# Side chains at a minibinder interface with a JAB domain protein

The target is a RadC-like JAB domain-containing protein from Cytophagales.

Target sequence: MEKHYPLPRDEVKSVREAIQKIRYENIEHLYVFKNGKQFRRYIGEESYVNLPLEYLFELKDTDVVHNHPTGNTFSIDDVYSAVNYNLKGLIVVTTQFIYSIKRPETGWDINFEDEFIQYIMNSCEKNAREMVEKHVTQFQIIHEEKEILFLHFLWVFFFNMFNIEYAKKEHPKYSI

Starting minibinder: MYRVVVFPDSNDNLVALIERTKGGEKSYLELDLDINVSDMTKEETNKLQKDISDEMLDILEKLE

In silico complex, binder last:
Amino acid sequence: MEKHYPLPRDEVKSVREAIQKIRYENIEHLYVFKNGKQFRRYIGEESYVNLPLEYLFELKDTDVVHNHPTGNTFSIDDVYSAVNYNLKGLIVVTTQFIYSIKRPETGWDINFEDEFIQYIMNSCEKNAREMVEKHVTQFQIIHEEKEILFLHFLWVFFFNMFNIEYAKKEHPKYSI
Amino acid sequence: MYRVVVFPDSNDNLVALIERTKGGEKSYLELDLDINVSDMTKEETNKLQKDISDEMLDILEKLE
């Protein structure tokens, strides 16, 4: 399998530029940053976690920026891969929001093969489902928003337990 | 051997999750602590969670 290298038109100077470039794309676009500079560029993968294993090992100590046309924050596989391949940071760009996590200086310190961690995740999933049910009852939300809310609440509960900042931010309103 | 984590549920009530390992077998206990943290900051909540988990772990290991 061939590595994807940036073409001149695909080059960006910063994470901020990458976010703006991929925000409205209808398939997954991905930028990898190493030491603040664009290192890799991938297009058309269903998720960065589906890259061949040799490409995933190159992600150690990098910042990965990719978009989700669905509007969802991180998938569970996104988080498993960020921890297991020791990313420096992970950003998901949707049309409405920018979601981010960053590796603490002490490391992620999460072993997803650990039964205790799995039990913690299950508890967070239960809490997230309860939060979704409360929002459905109170705000009469539609089916598509349920998964967006579920994943968001899951990561609010889970990362809070590990003192990892999970951020959800609005895009800048304008550039004037 | 014990591991303890304390975290808020969907109603901001603190819950303790306890893992016991004995002879290579693991068992789990979930306890409602009847402490609501909805009025606390994240910093205050994190400190309380850590303080409770540390105290519970100390107590549990002394009982063994």
């Amino acid at each position: 399998m061939e590595k994807h290298y940036p073409l001149p038109r695909d080059e960006v100077k910063s994470v901020r530029e990458a976010i703006q470039k991929i925000r409205y794309e209808n398939i997954e676009h991905l930028y990898v940053f190493k030491n603040g500079k664009q290192f890799r560029r991938y297009i058309g993968e269903e998720s960065y976690v589906n890259l061949p294993l040799e490409y995933l090992f190159e992600l150690k100590d990098t910042d990965v920026v990719h978009n989700h046309p669905t509007g969802n924050t991180f998938s569970i596989d996104d988080v498993y891969s960020a921890v297991n391949y020791n990313l420096k940071g992970l950003i998901v760009v949707t049309t409405q929001f920018i979601y981010s996590i960053k590796r603490p200086e002490t490391g992620w310190d999460i072993n997803f093969e650990d039964e205790f961690i799995q039990y913690i995740m299950n508890s967070c999933e239960k809490n997230a489902r309860e939060m979704v049910e409360k929002h459905v009852t109170q705000f009469q939300i539609i089916h598509e928003e349920k998964e967006i809310l579920f994943l968001h609440f899951l990561w609010v509960f889970f990362f809070n337990m590990f003192n990892i900042e999970y951020a959800k931010k609005e895009h800048p309103k304008y550039s004037i | 051997m014990y591991r303890v984590v304390v975290f808020p549920d969907s109603n901001d009530n603190l819950v303790a999750l306890i893992e016991r390992t004995k002879g290579g077998e693991k068992s789990y206990l979930e306890l409602d602590l009847d402490i609501n943290v909805s009025d606390m900051t994240k910093e205050e909540t994190n400190k309380l969670q850590k303080d409770i988990s540390d105290e519970m772990l100390d107590i549990l290991e002394k009982l063994e």

All structures and outcomes here are predictions, and none rests on a measurement.

## The first strand and its adjoining loop

R3H, in the binder's first strand, is predicted to bind worse than the starting design, which remains the baseline. Arg3 forms a salt bridge with target Asp114 and lies against target Phe116. A shorter, mostly neutral histidine probably cannot keep that charge pair, although the variant cannot be placed reliably on the target.

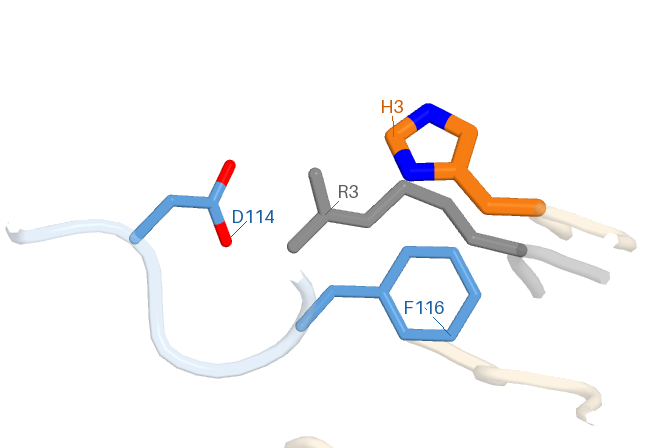
R3H beside target Asp114 and Phe116, with the old side chain in gray, the new one in orange and target residues in blue. In every panel, a dashed line is a polar contact in that particular model; the description keeps to bonds found in a majority of the models.

The loop mutation S10A raises predicted affinity and joins the baseline. Serine's hydrogen bond to target Glu130 gives way to simple packing, while contacts with target Asn127 and Met131 and a backbone hydrogen bond to target Lys134 persist. A methyl group may suit this partly nonpolar spot better than a hydroxyl.

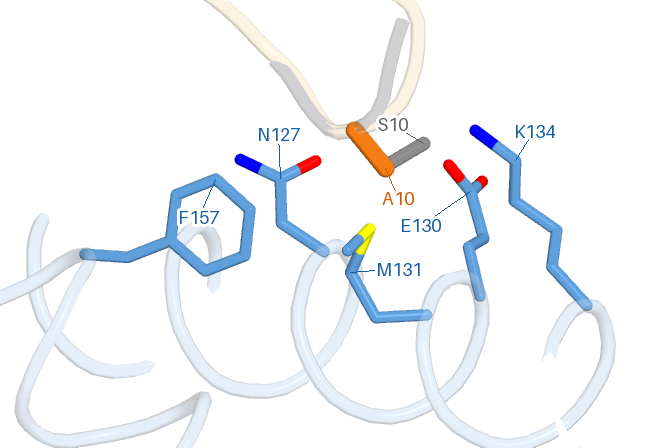
S10A with target Asn127, Glu130, Met131 and Lys134.

With F7L, in the first strand, computed binding goes up, and the mutation is kept. Both side chains rest on target Met161, and binder Tyr28 stops packing against target Glu115. These contacts do not explain the gain.

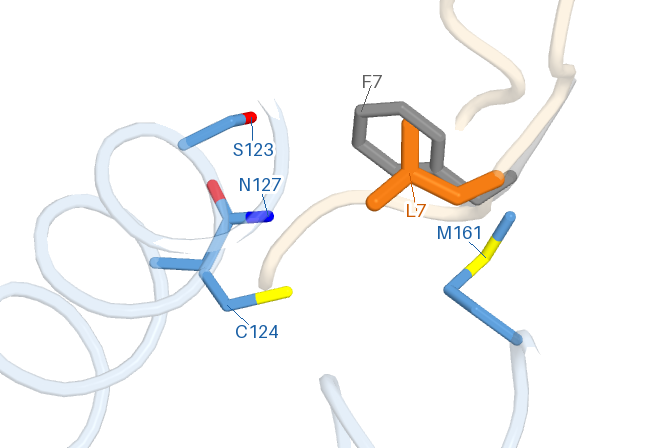
F7L among target Ser123, Cys124, Asn127 and Met161.

V5L, on the same strand, is strongly disfavored by the calculation. Leucine meets the same target residues as valine: Phe116, Ile120 and Met161. The cause may be shape, since leucine is larger and lacks the β-branching that suits valine to a strand.

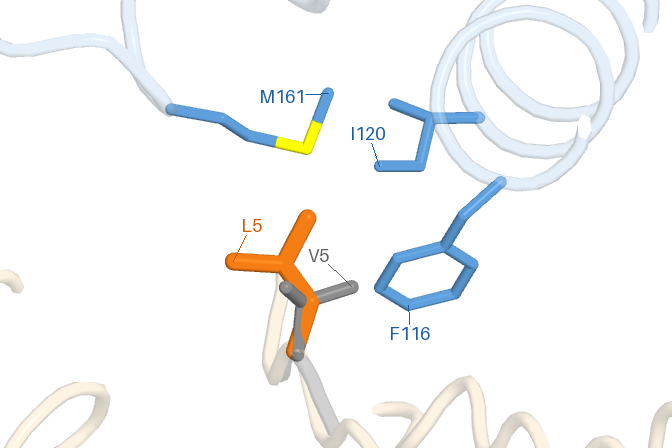
V5L facing target Phe116, Ile120 and Met161.

## The first and third strands

Predicted affinity is far lower for Y28L, in the third strand. Tyr28 hydrogen-bonds to target Glu115 and lies against target Phe116 and Tyr119, whereas leucine reaches only Tyr119. A new backbone hydrogen bond from binder Pro8 to target Asn127 does not compensate. This variant alone cannot separate the value of the ring from that of its hydroxyl.

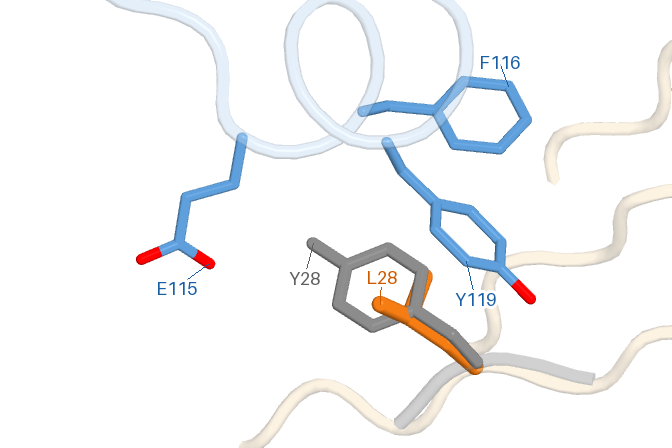
Y28L with target Glu115, Phe116 and Tyr119.

D9E, at the end of the first strand, sends computed binding sharply down. Either acid only grazes target Asn127 and Phe157, but binder Asn11 loses its hydrogen bond to target Lys134. The extra methylene may act indirectly, by disturbing the loop.

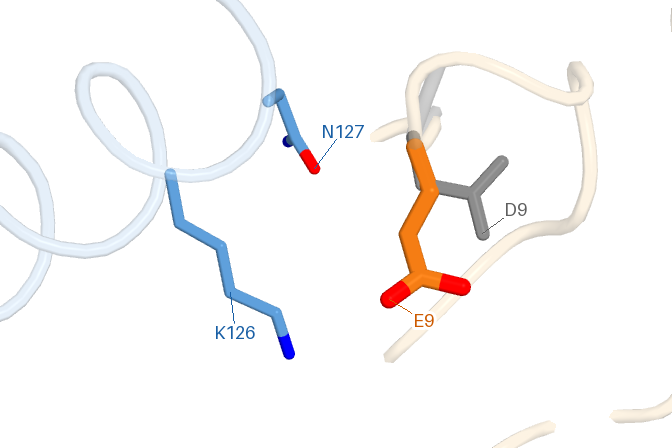
D9E near target Lys126 and Asn127.

The calculation favors L7M, which enters the baseline. Leucine touches only target Met161, while methionine also reaches target Cys124 and Phe157, and binder Tyr28 regains its packing against target Glu115. A long, flexible, unbranched side chain plausibly follows this hydrophobic surface more closely.

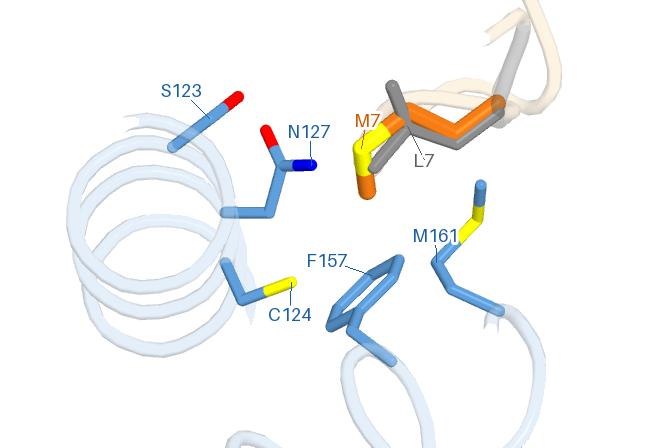
L7M with target Cys124, Phe157 and Met161.

M7S/A10L is predicted to bind far worse. Ser7 keeps target Met161 and hydrogen-bonds to target Asn160, but gives up Cys124 and Phe157. Leu10 loses the backbone hydrogen bond to target Lys134, and binder Asn11 and Tyr28 lose their hydrogen bonds too. Reduced hydrophobic contact and a crowded loop are both possible causes, and the pair cannot distinguish them.

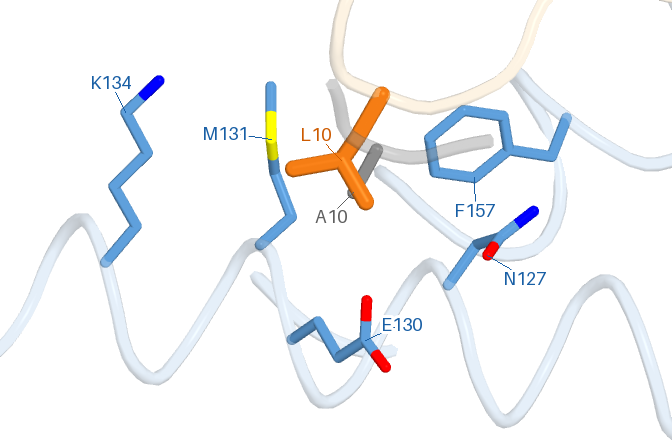
A10L with target Glu130, Met131 and Lys134.

Y28F leaves predicted affinity about the same, so the baseline keeps tyrosine. Phenylalanine loses the hydrogen bond to target Glu115 yet still covers target Glu115, Phe116 and Tyr119. Set beside Y28L, this suggests that the aromatic ring matters and the hydroxyl is dispensable.

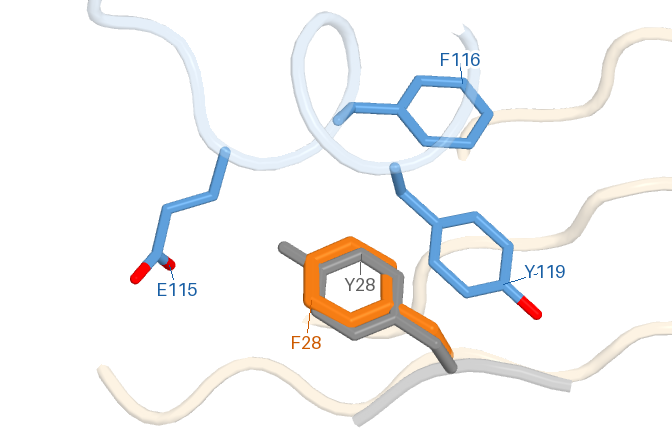
Y28F against target Glu115, Phe116 and Tyr119.

## The helix, the second strand and their neighbors

Computed binding is essentially unchanged by N46Q, in the binder's helix, and the mutation is not kept. Both amides merely brush target Asn160. Binder Gln49 gains a hydrogen bond to that residue, with no evident benefit.

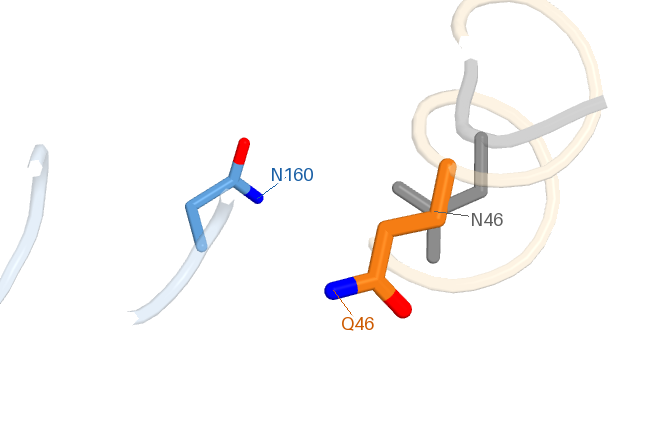
N46Q near target Asn160.

N11L/L17E, spanning the loop and second strand, is heavily disfavored by the calculation, and no reliable binding arrangement emerges. In the baseline, Asn11 hydrogen-bonds to target Lys134, and Leu17 nestles among target Phe116, Tyr119, Ile120 and Ser123. Leucine's side chain cannot make that bond, and burying a glutamate is usually costly, so either mutation could be responsible.

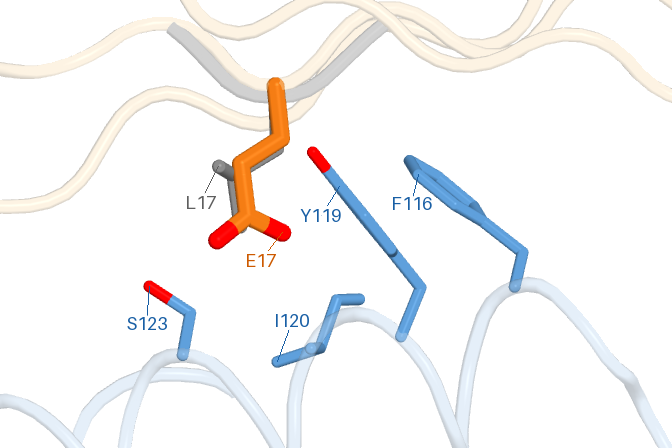
L17E, laid onto the baseline's pose, with target Phe116, Tyr119, Ile120 and Ser123.

For E19I, in the second strand, predicted affinity is much lower. Glu19 touches target Phe116 and sits near the like-charged target Asp114. Isoleucine removes that repulsion and adds target Tyr119, while binder Lys26 gains a salt bridge and Leu29 a backbone hydrogen bond. However, binder Val5 loses target Met161, and binder Tyr28 no longer packs against target Glu115 and Phe116. The disturbed packing may outweigh the gains.

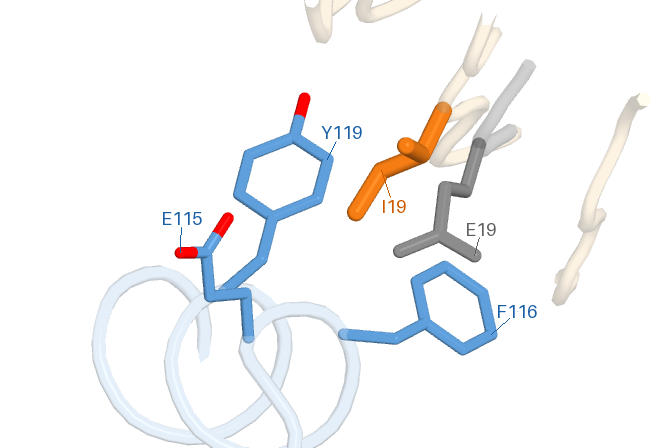
E19I with target Glu115, Phe116 and Tyr119.

N11D/Y28F is predicted to bind about as well as the baseline, which stands. Asp11 turns the hydrogen bond with target Lys134 into a salt bridge, and Phe28 again keeps the ring contacts without the hydrogen bond. Since Y28F alone is neutral, the new charge pair seems to add little.

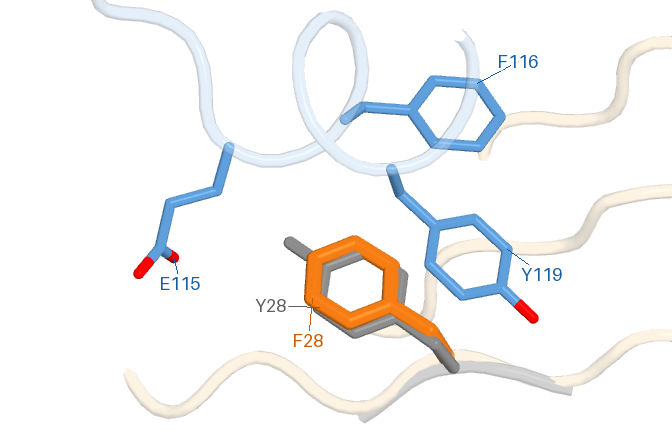
Y28F beside target Glu115, Phe116 and Tyr119.

L17I makes no appreciable difference to computed binding and is set aside. Isoleucine retains target Tyr119 but loses Phe116, Ile120 and Ser123. Among other shifts, binder Tyr28 moves its hydrogen bond from target Glu115 to the backbone of Phe116, and binder Glu30 gains one to target Ser123. These adjustments may offset the lost packing.

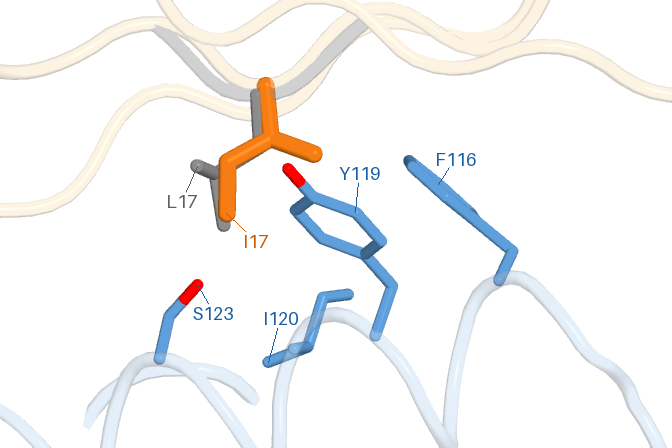
L17I among target Phe116, Tyr119, Ile120 and Ser123.

## The loop and the interface margins

Computed binding drops steeply with A10D/E19N, whose position on the target is uncertain. Baseline Ala10 contacts target Glu130 and Met131, so aspartate would bring a negative charge beside an acid and a nonpolar side chain. Asn19 might also lose glutamate's contact with target Phe116. Neither effect is isolated here.

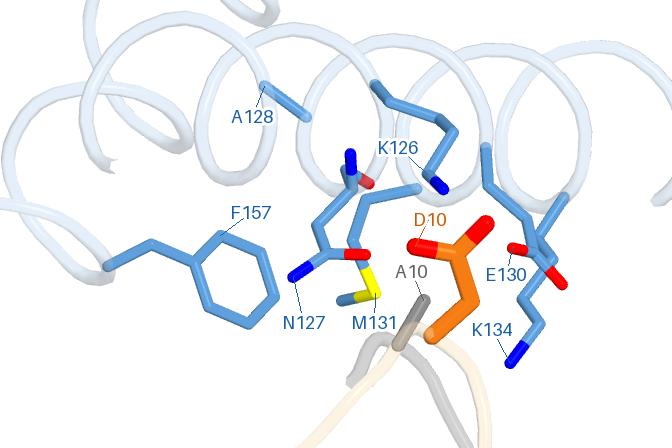
A10D, laid onto the baseline's pose, with target Asn127, Glu130, Met131 and Lys134.

P8I/L29S, in the first and third strands, is predicted to bind better and becomes the baseline. Both positions have only glancing contact with the target, before and after. New hydrogen bonds appear elsewhere, from the binder's Ala10 backbone, Glu30 and Gln49 to target Asn127, Ser123 and Asn160, respectively. Binder Met7 loses target Cys124, and binder Lys26 loses target Glu115. The sheet may settle differently, but neither mutation can be credited alone.

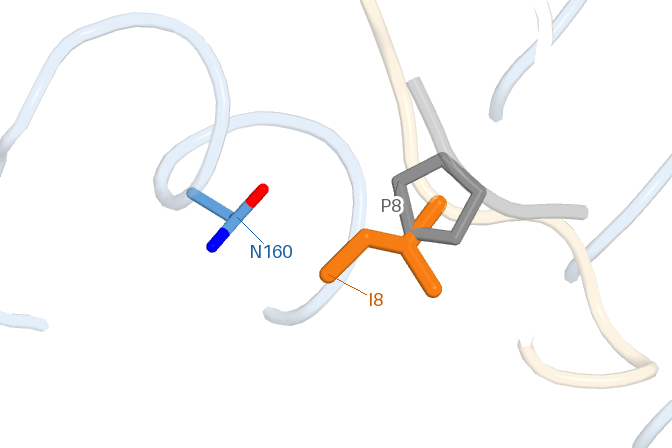
P8I near target Asn160.

On this new baseline, N46Q again leaves predicted affinity level and is not adopted. Either side chain scarcely reaches target Asn160, so the added length appears to offer nothing.

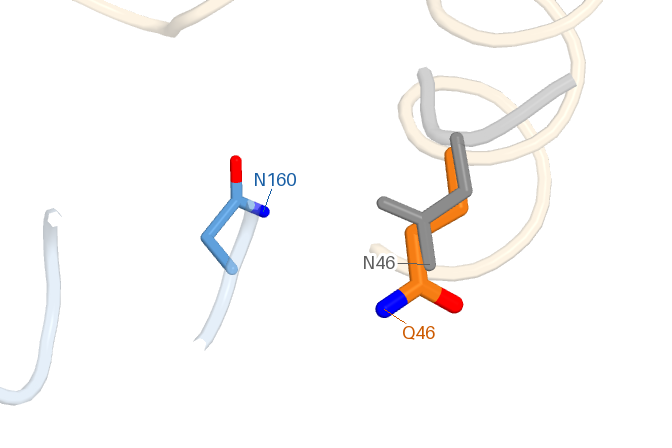
N46Q beside target Asn160.

## The interface as a whole

The best design carries F7M/P8I/S10A/L29S and is predicted to bind far better than the start, with a confidently modelled interface.

Final sequence: MYRVVVMIDANDNLVALIERTKGGEKSYSELDLDINVSDMTKEETNKLQKDISDEMLDILEKLE

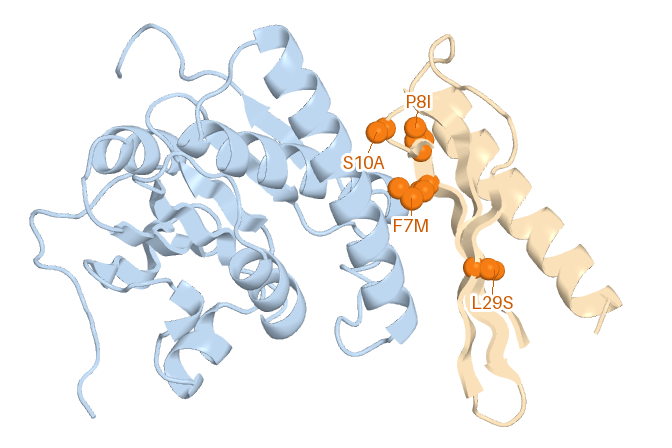
The final complex, with the target in pale blue, the binder in pale orange and side chains that differ from the start as orange spheres.

The predictions favor a sheet that lays well-fitted nonpolar side chains across the target's helical surface at Phe116, Tyr119, Ile120 and Met161. On the binder, that means valine at position 5, leucine or isoleucine at 17, and an aromatic ring at 28. Methionine fares best of the residues tried at 7, although only its contact with target Met161 remains in the final model.

Around this core, the calculation favors binder Arg3 opposite target Asp114, and a small alanine at 10 whose backbone bonds to target Asn127 and Lys134. Binder position 11 accepts asparagine or aspartate as a partner for Lys134, and Ile8 with Ser29 seems to help indirectly.

The predictions argue against histidine at 3 and leucine at 5 or 28. On the weaker evidence of paired mutations, they also discourage serine at 7, bulk or negative charge at 10, and an acid at 17. Binder Asp9 and Glu19 are best retained: one hardly meets the target and the other sits near a like charge, yet the single mutation tried at each sharply lowers predicted affinity.